Client: A tyrosine sits in a loop of this site, with acidic and basic side chains around the wider patch. The target is 2,3,4,5-tetrahydropyridine-2,6-dicarboxylate N-acetyltransferase from Cytophagales, possibly a single domain of it, and the binder is a nanobody.

The target sequence is: MYIYGASGHGRVIIDLIESFEKIHGIFDDNPEKQEILGYPVLGAIPNHFIFKSSLFIAIGDNATRRRIALDLEDRVRFANIIHDSAIFSKRAYLGSGCVVMEGAIVKVNSTLGDQVIVNTGASIDHDCNIGDYVHIAPQATLCGGINVGEGSLIGANAIILPGVQIGKWCTVGAGSIVHQDIPDGHKWIGNKVMPQPVPMVVGK

The starting nanobody is: QVQLVESGGGLVQAEGSLRLSCLVSGDISGIQMMGWYRQAPGKQREFVARIFGNGFINYADSVRGRFTISKDNSKKTLYLQMGSLQPEDTAVYYCRLRTYGSYWGQGTQVTVSS

Modelled complex:
């Protein structure tokens, strides 16, 4: 497995997998990054680099992870990482490039798109549909029948009540209790829904 | 060994319709997701529509209400019914299959003239 990203999330991914996966190389665009957890950082991915193994994108920021995935998707297969302590139902479904961290739970009939982060101890109950490039932060709880649109961030320890529809490029603040739908490009702050800047995801 | 072969592309007038087909050959056990993607000249490949193993369907906003994804398991074929076609829909359309790996077809050209 190759890894892209040598920052905080990169440390988490390396620590998560190094006992079970061979790390063939770690890339980062920042030339100041020379080493991470005793592994050399190889710099940026060369334009004609030939991947001998799958790649995992260890970038926490959803828009940045999307940009990198779109740039590389025709050059390499993206790995999925499901930690042994996670519970992933045999009747749940996922795309490519996802991570399901320690103690996370994904229950029956739920779907994850591409490049989803289900962070430490997060819980996704039955019949949820999670869009591409979504981040479910640590200890967040999604009740049954929830949809989360592309690029949205569900903040740490947030609780999303049954049947709630969360749009694209939304932010749910940490510790929130969400009991109503959130339209695209909005955030949930202090029990209020308000517009937020949407990342530029068209083009490059 | 899995192979995907797209067909049904061609030249069509604006507001016209086309039906794309993707024939899947080989072992299709454990399907996680099947979908359609497209790449216009000078642009990155973009998501169009997908169907998960449980039947949940997802569309790009640009095609919602105009395109319909479906599958026929007996024929091992994925379909994309494209209606109300616009010049902006001009692209190479690719079929994708996700099992334990991710597989792409070679693409079929769709050209929409004004």
């Amino acid at each position: 497995m190759y890894i892209y990203g040598a920052s905080g999330h990169g440390r988490v991914i390396i620590d998560l997998i190094e006992s079970f996966e061979k790390i063939h190389g770690i890339f980062d665009d920042n030339p100041e990054k020379q080493e991470i957890l005793g592994y050399p950082v190889l710099g940026a991915i060369p334009n004609h680099f030939i991947f001998k193994s799958s790649l995992f994108i260890a970038i926490g920021d959803n828009a940045t992870r999307r940009r990198i995935a779109l740039d590389l998707e025709d050059r390499v297969r993206f790995a999925n990482i499901i930690h042994d302590s996670a519970i992933f139902s045999k009747r749940a479904y996922l795309g490519s490039g996802c991570v399901v961290m320690e103690g996370a739970i994904v229950k029956v009939n739920s779907t994850l798109g591409d490049q989803v982060i289900v962070n430490t101890g997060a819980s996704i109950d039955h019949d949820c549909n999670i869009g591409d490039y979504v981040h479910i932060a640590p200890q967040a709880t999604l009740c049954g029948g929830i949809n989360v649109g592309e690029g949205s961030l569900i903040g740490a320890n947030a609780i999303i009540l049954p049947g709630v529809q969360i749009g694209k490029w939304c932010t749910v603040g940490a510790g929130s209790i969400v009991h109503q739908d959130i339209p695209d490009g909005h955030k949930w702050i202090g029990n209020k829904v308000m517009p937020q800047p949407v990342p530029m995801v068209v083009g490059k | 060994q899995v192979q995907l072969v797209e067909s049904g592309g061609g030249l069509v007038q604006a507001e016209g319709s086309l039906r794309l087909s993707c024939l899947v050959s080989g072992d299709i056990s454990g399907i996680q997701m099947m979908g359609w993607y497209r790449q216009a000249p000078g642009k990155q490949r973009e998501f169009v529509a997908r169907i998960f193993g449980n039947g949940f369907i997802n569309y790009a906003d640009s095609v919602r209400g105009r395109f319909t994804i479906s599958k026929d398991n007996s024929k091992k074929t994925l379909y994309l019914q494209m209606g109300s076609l616009q010049p902006e829909d001009t692209a190479v359309y690719y079929c994708r299959l996700r099992t334990y790996g991710s597989y792409w077809g070679q693409g079929t050209q769709v050209t929409v003239s004004s």

How do they meet?

Consultant: The structures are models, so every effect on binding is a prediction rather than a measurement. Numbering is sequential along each chain, not by an antibody scheme.

That tyrosine is target Y93. In the binder's CDR2, N54 rests against it and hydrogen-bonds to target N109, while F52 lies on target T111 and L112, and F56 on N129. From CDR1, Q32 hydrogen-bonds to the backbone of target L94. Binder R50, D61 and R96 form salt bridges with target D132, K168 and D114, respectively.

Client: The first trial is R98T, in CDR3. What happens?

Consultant: Predicted affinity rises, and this becomes the current lead. The arginine lies against target G95 and S96 and hydrogen-bonds to the G95 backbone; threonine keeps only the packing on G95. However, binder Q32 now packs against target L94, and F52 against Y93, so the shorter side chain may let neighboring loops settle closer.

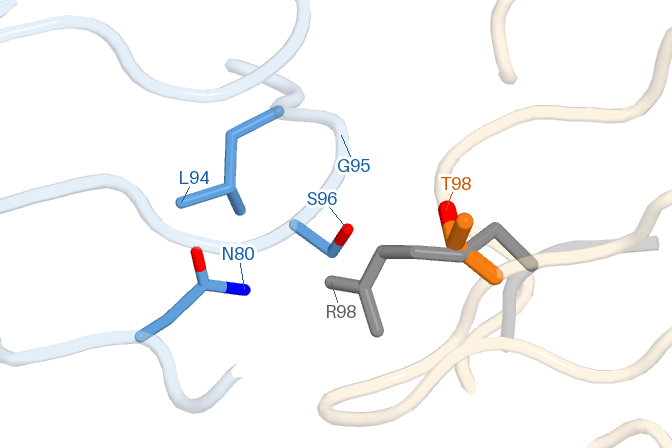
R98T beside target L94, G95 and S96, with the old side chain gray, the new one orange and target residues blue. Here and below, any dashes link polar atoms that lie close in one sampled model; only those that persist from model to model count as bonds in the text.

Client: What about Q32I/F52W?

Consultant: The modelled interface deteriorates sharply, and the current lead stays. No reliable pose emerges, so the new contacts are unknown. Isoleucine cannot make the glutamine's hydrogen bond to target L94, and tryptophan needs more room against target Y93, T111 and L112. This pair alone cannot show which edit matters.

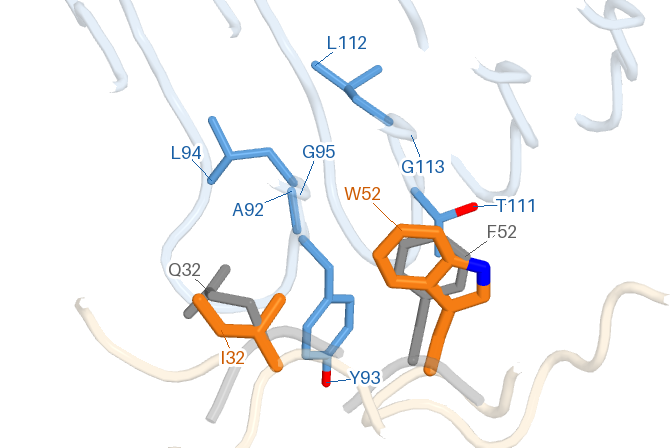
Q32I and F52W near target Y93, L94, T111 and L112.

Client: And F52I/N54S/T98E?

Consultant: That is predicted to be severely damaging, leaving no trustworthy pose. It removes the ring lying on target Y93, T111 and L112, shortens the side chain bonded to target N109, and puts a charge where threonine meets target G95. Any of these could contribute.

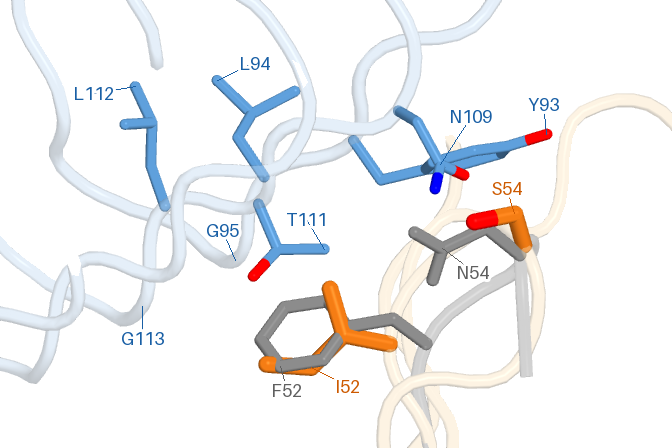
F52I and N54S, laid onto the earlier design's pose, near target Y93, N109 and T111.

Client: Next is Q32R/T98L/G101F.

Consultant: Predicted affinity falls steeply, and the binder cannot be placed with confidence. Larger side chains replace those at target L94 and G95, as well as a CDR3 glycine that only grazes target R77. Crowding is plausible, as is lost backbone flexibility.

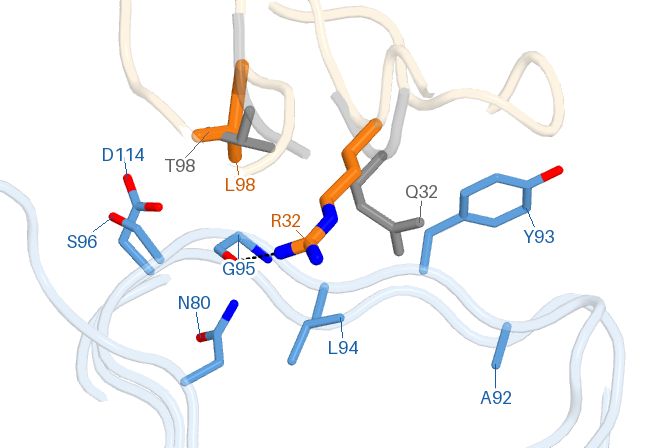
Q32R and T98L near target Y93, L94, G95 and S96.

Client: How does F52W/G53A/G101D fare?

Consultant: It is computed to be favorable and takes over as the current lead. Tryptophan keeps the phenylalanine's contacts and extends onto target L94, G95 and G113. Alanine packs against target Y93, which glycine hardly reaches, and aspartate forms a salt bridge with target R77. Binder F56 loses its contact with target T111.

Each new side chain suits its surroundings, though the credit is shared. Since tryptophan fits here, Q32I becomes the likelier problem in the earlier pair.

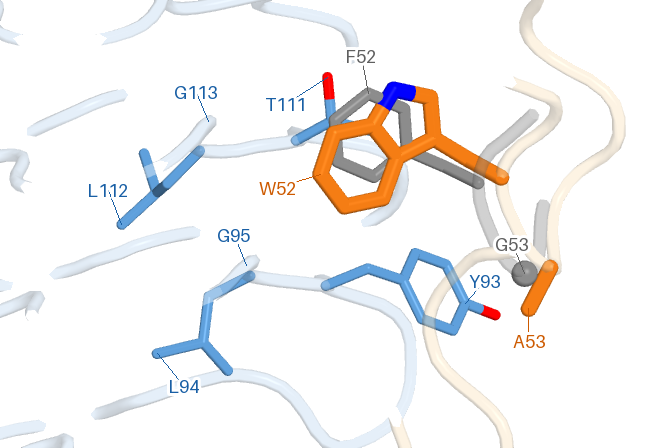
F52W and G53A beside target Y93, L94, T111 and G113.

Client: From there, W52S/F56Q/D101T?

Consultant: This is computed to be strongly unfavorable, with no dependable pose. Serine cannot cover the tryptophan's broad patch, glutamine replaces the ring on target N129, and threonine lacks the charge to pair with target R77. Their separate costs are unknown.

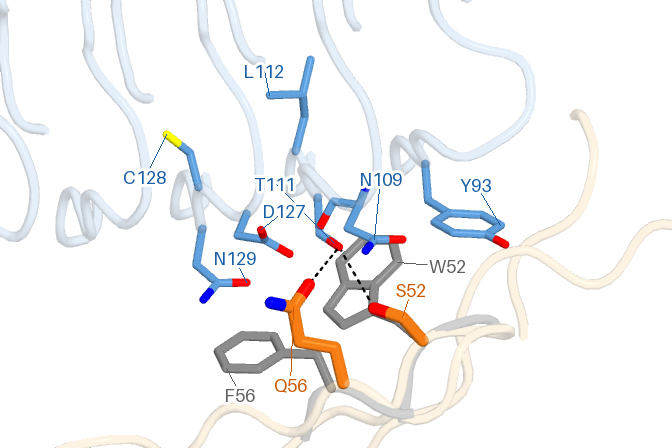
W52S and F56Q near target Y93, T111, L112 and N129.

Client: What does I31V do in CDR1?

Consultant: It is predicted to be tolerated, with no real gain, so it is not carried forward. Isoleucine only brushes target Y93 and valine makes no lasting contact, suggesting that little depends on that touch.

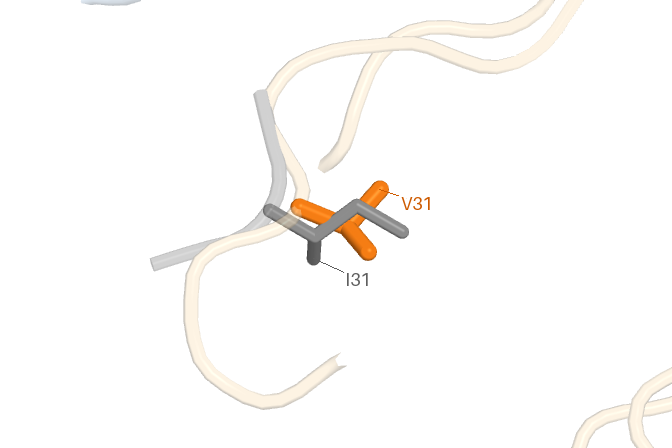
I31V, with no target residue close enough to be drawn.

Client: And W52L alone?

Consultant: Predicted affinity falls drastically, and no convincing pose remains. Here the cost belongs to a single edit. Leucine is hydrophobic too, but its small, branched side chain probably cannot span target Y93 to G95 and T111 to G113 as the flat indole does. Phenylalanine also supports a pose, so an aromatic face seems to matter.

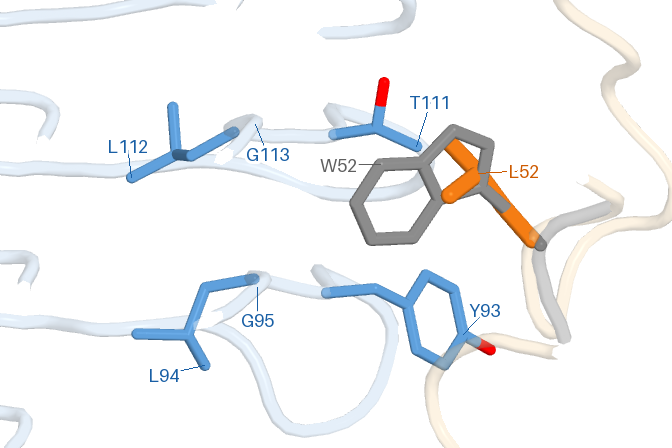
W52L, laid onto the earlier design's pose, near target Y93, L94, T111 and L112.

Client: What about N54F?

Consultant: The modelled interface deteriorates badly, and the binder's placement becomes uncertain. Asparagine packs against target Y93 while hydrogen-bonding to the backbone of target N109. Phenylalanine cannot make that bond and may be too bulky for the space.

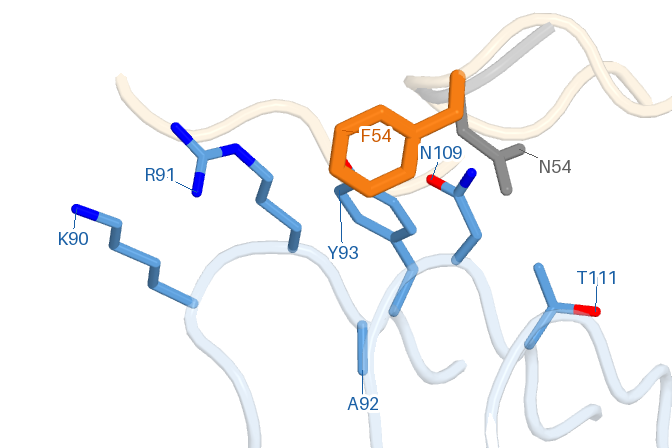
N54F, laid onto the earlier design's pose, near target Y93 and N109.

Client: Then I31V/Y100L?

Consultant: Predicted affinity is essentially unchanged, and the current lead stands. The light touch on target Y93 goes again, and leucine in CDR3 does not maintain the tyrosine's packing on target L94. Both contacts appear dispensable.

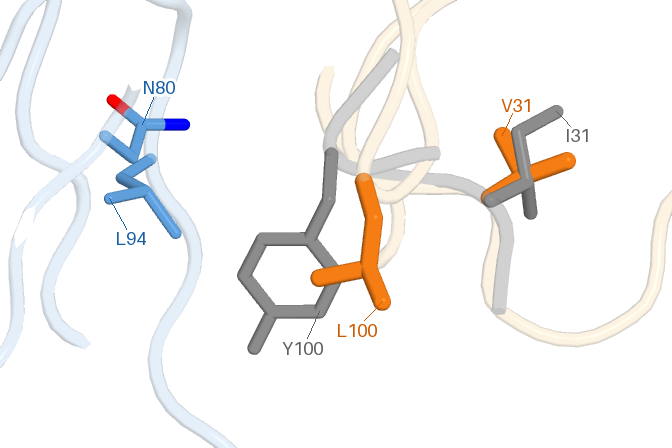
I31V and Y100L, with target N80 and L94.

Client: How about Q32Y/R96T?

Consultant: The pair is predicted to be highly damaging. Tyrosine packs against target Y93 and L94 but loses the backbone hydrogen bond. Threonine gives up the arginine's salt bridge with target D114 and its hydrogen bond to S96. In the framework, binder Y37 gains a hydrogen bond to target D114, while R45 loses its salt bridge with target D74. The lost polar pairings could explain the drop, though neither edit is isolated.

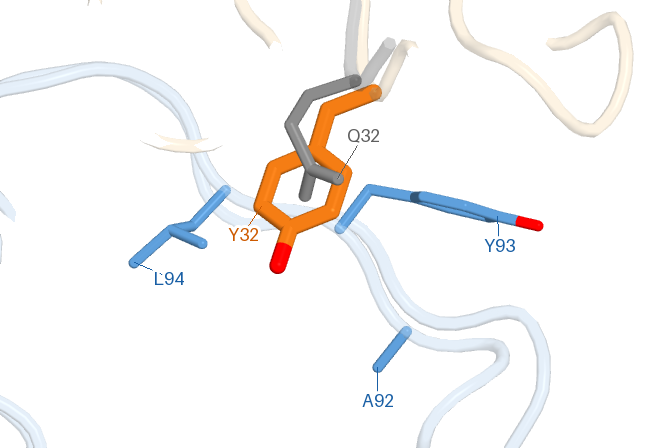
Q32Y beside target A92, Y93 and L94.

Client: Next, N58E/T98Q.

Consultant: The modelled interface improves, making this the current lead. Glutamine packs against target G95, whereas threonine by now only skims L94. Position 58 in CDR2 has no stable target contact with either side chain, and binder R96 loses its hydrogen bond to target S96. The glutamine's reach may help, but the contacts do not fully explain the gain.

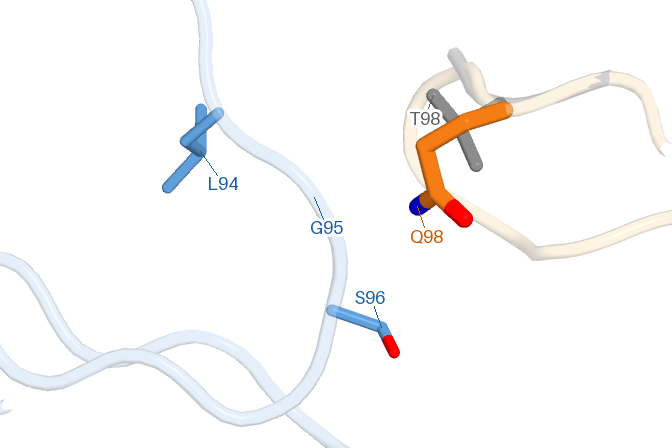
T98Q beside target L94, G95 and S96.

Client: What follows from Q32N/Y100R?

Consultant: The computed effect is about neutral, so neither edit is kept. The shorter asparagine still meets target Y93 but loses both the packing and the hydrogen bond at L94. Position 100 holds no steady contact before or after. That hydrogen bond is apparently not essential, at least in this combination.

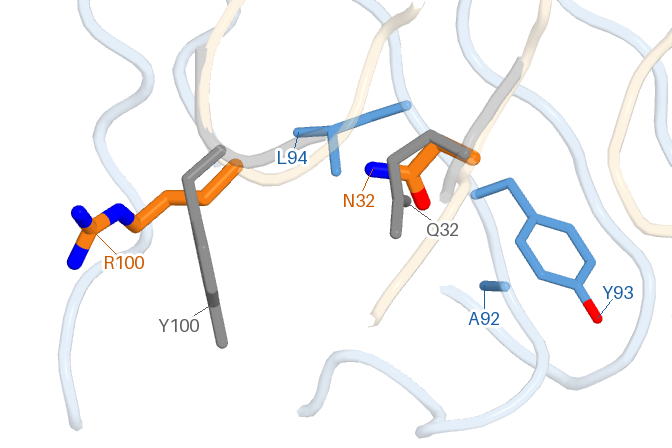
Q32N and Y100R, with target A92, Y93 and L94.

Client: And R50Q/F56M?

Consultant: It is computed to be very unfavorable, without a credible pose. Neutral glutamine cannot form the arginine's salt bridge with target D132, and flexible methionine replaces the ring on target N129. Either loss could matter.

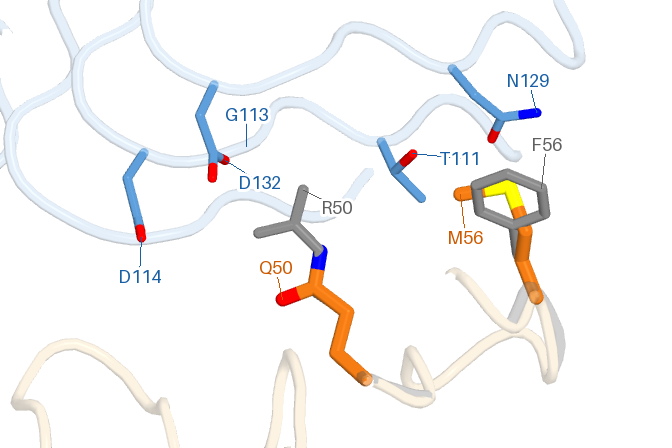
R50Q and F56M, laid onto the earlier design's pose, near target N129 and D132.

Client: What about Q32L/Q98S?

Consultant: Predicted affinity falls, and the current lead is retained. Leucine makes only glancing contact with target Y93 and L94, without the hydrogen bond, and serine scarcely reaches target L94 and G95. Binder R96 regains its bond to target S96, but that seems insufficient to offset looser packing along the loop.

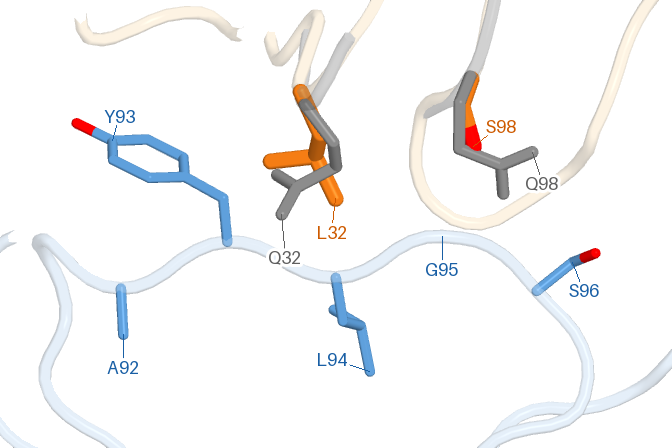
Q32L and Q98S near target Y93, L94, G95 and S96.

Client: And N54V/F56L/S102A?

Consultant: The combination is computed to be unfavorable. Valine still packs against target Y93 and N109 but loses the asparagine's hydrogen bonds to N109. Leucine keeps contact with target N129, and alanine in CDR3 drops a faint touch on target S96. The missing hydrogen bonds are a plausible cause, which would also fit N54F, although the other edits may contribute.

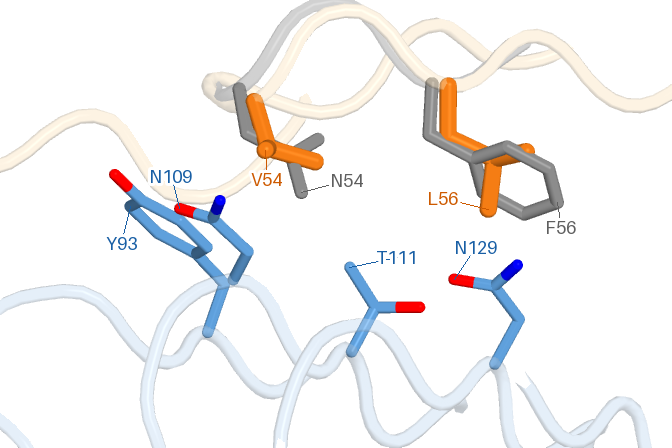
N54V and F56L near target Y93, N109 and N129.

Client: Which design is best overall?

Consultant: The one carrying F52W/G53A/N58E/R98Q/G101D relative to the start. Its modelled interface is much improved and is predicted with confidence.

Its sequence is: QVQLVESGGGLVQAEGSLRLSCLVSGDISGIQMMGWYRQAPGKQREFVARIWANGFIEYADSVRGRFTISKDNSKKTLYLQMGSLQPEDTAVYYCRLQTYDSYWGQGTQVTVSS

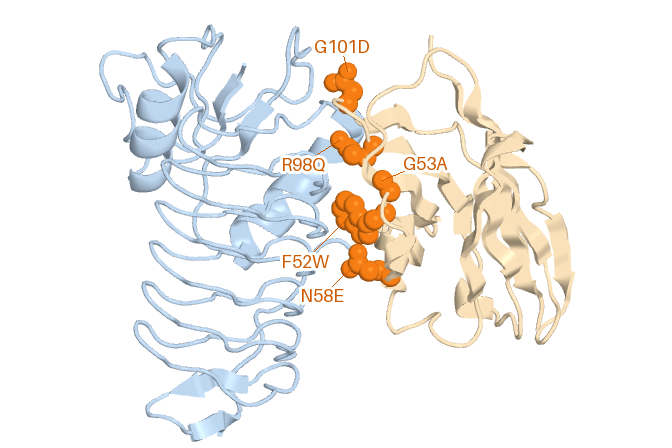
The whole final complex, with the target pale blue, the binder pale orange and side chains that differ from the start as orange spheres.

Client: So what does this target want from a binder?

Consultant: The predictions favor close packing over target Y93 to G95 and T111 to G113. A broad aromatic at binder position 52 and asparagine at 54, bonded to target N109, have the clearest support. The best design adds a small alanine at 53 against target Y93, phenylalanine at 56 on N129, and glutamine at 98 on G95. Position 32 does best with an amide side chain.

Around that center, the predictions favor complementary charges: binder R50 with target D132, R96 with D114, and D101 with R77, though none is tested alone. The framework also pairs binder R45 with target E73 and D74, Q44 with D71, and D61 with K168.

Binder positions 31 and 100 look permissive. The predictions argue against small or aliphatic residues at 52, hydrophobic replacements at 32 or 54, a return to arginine at 98, and combinations that remove the salt bridges.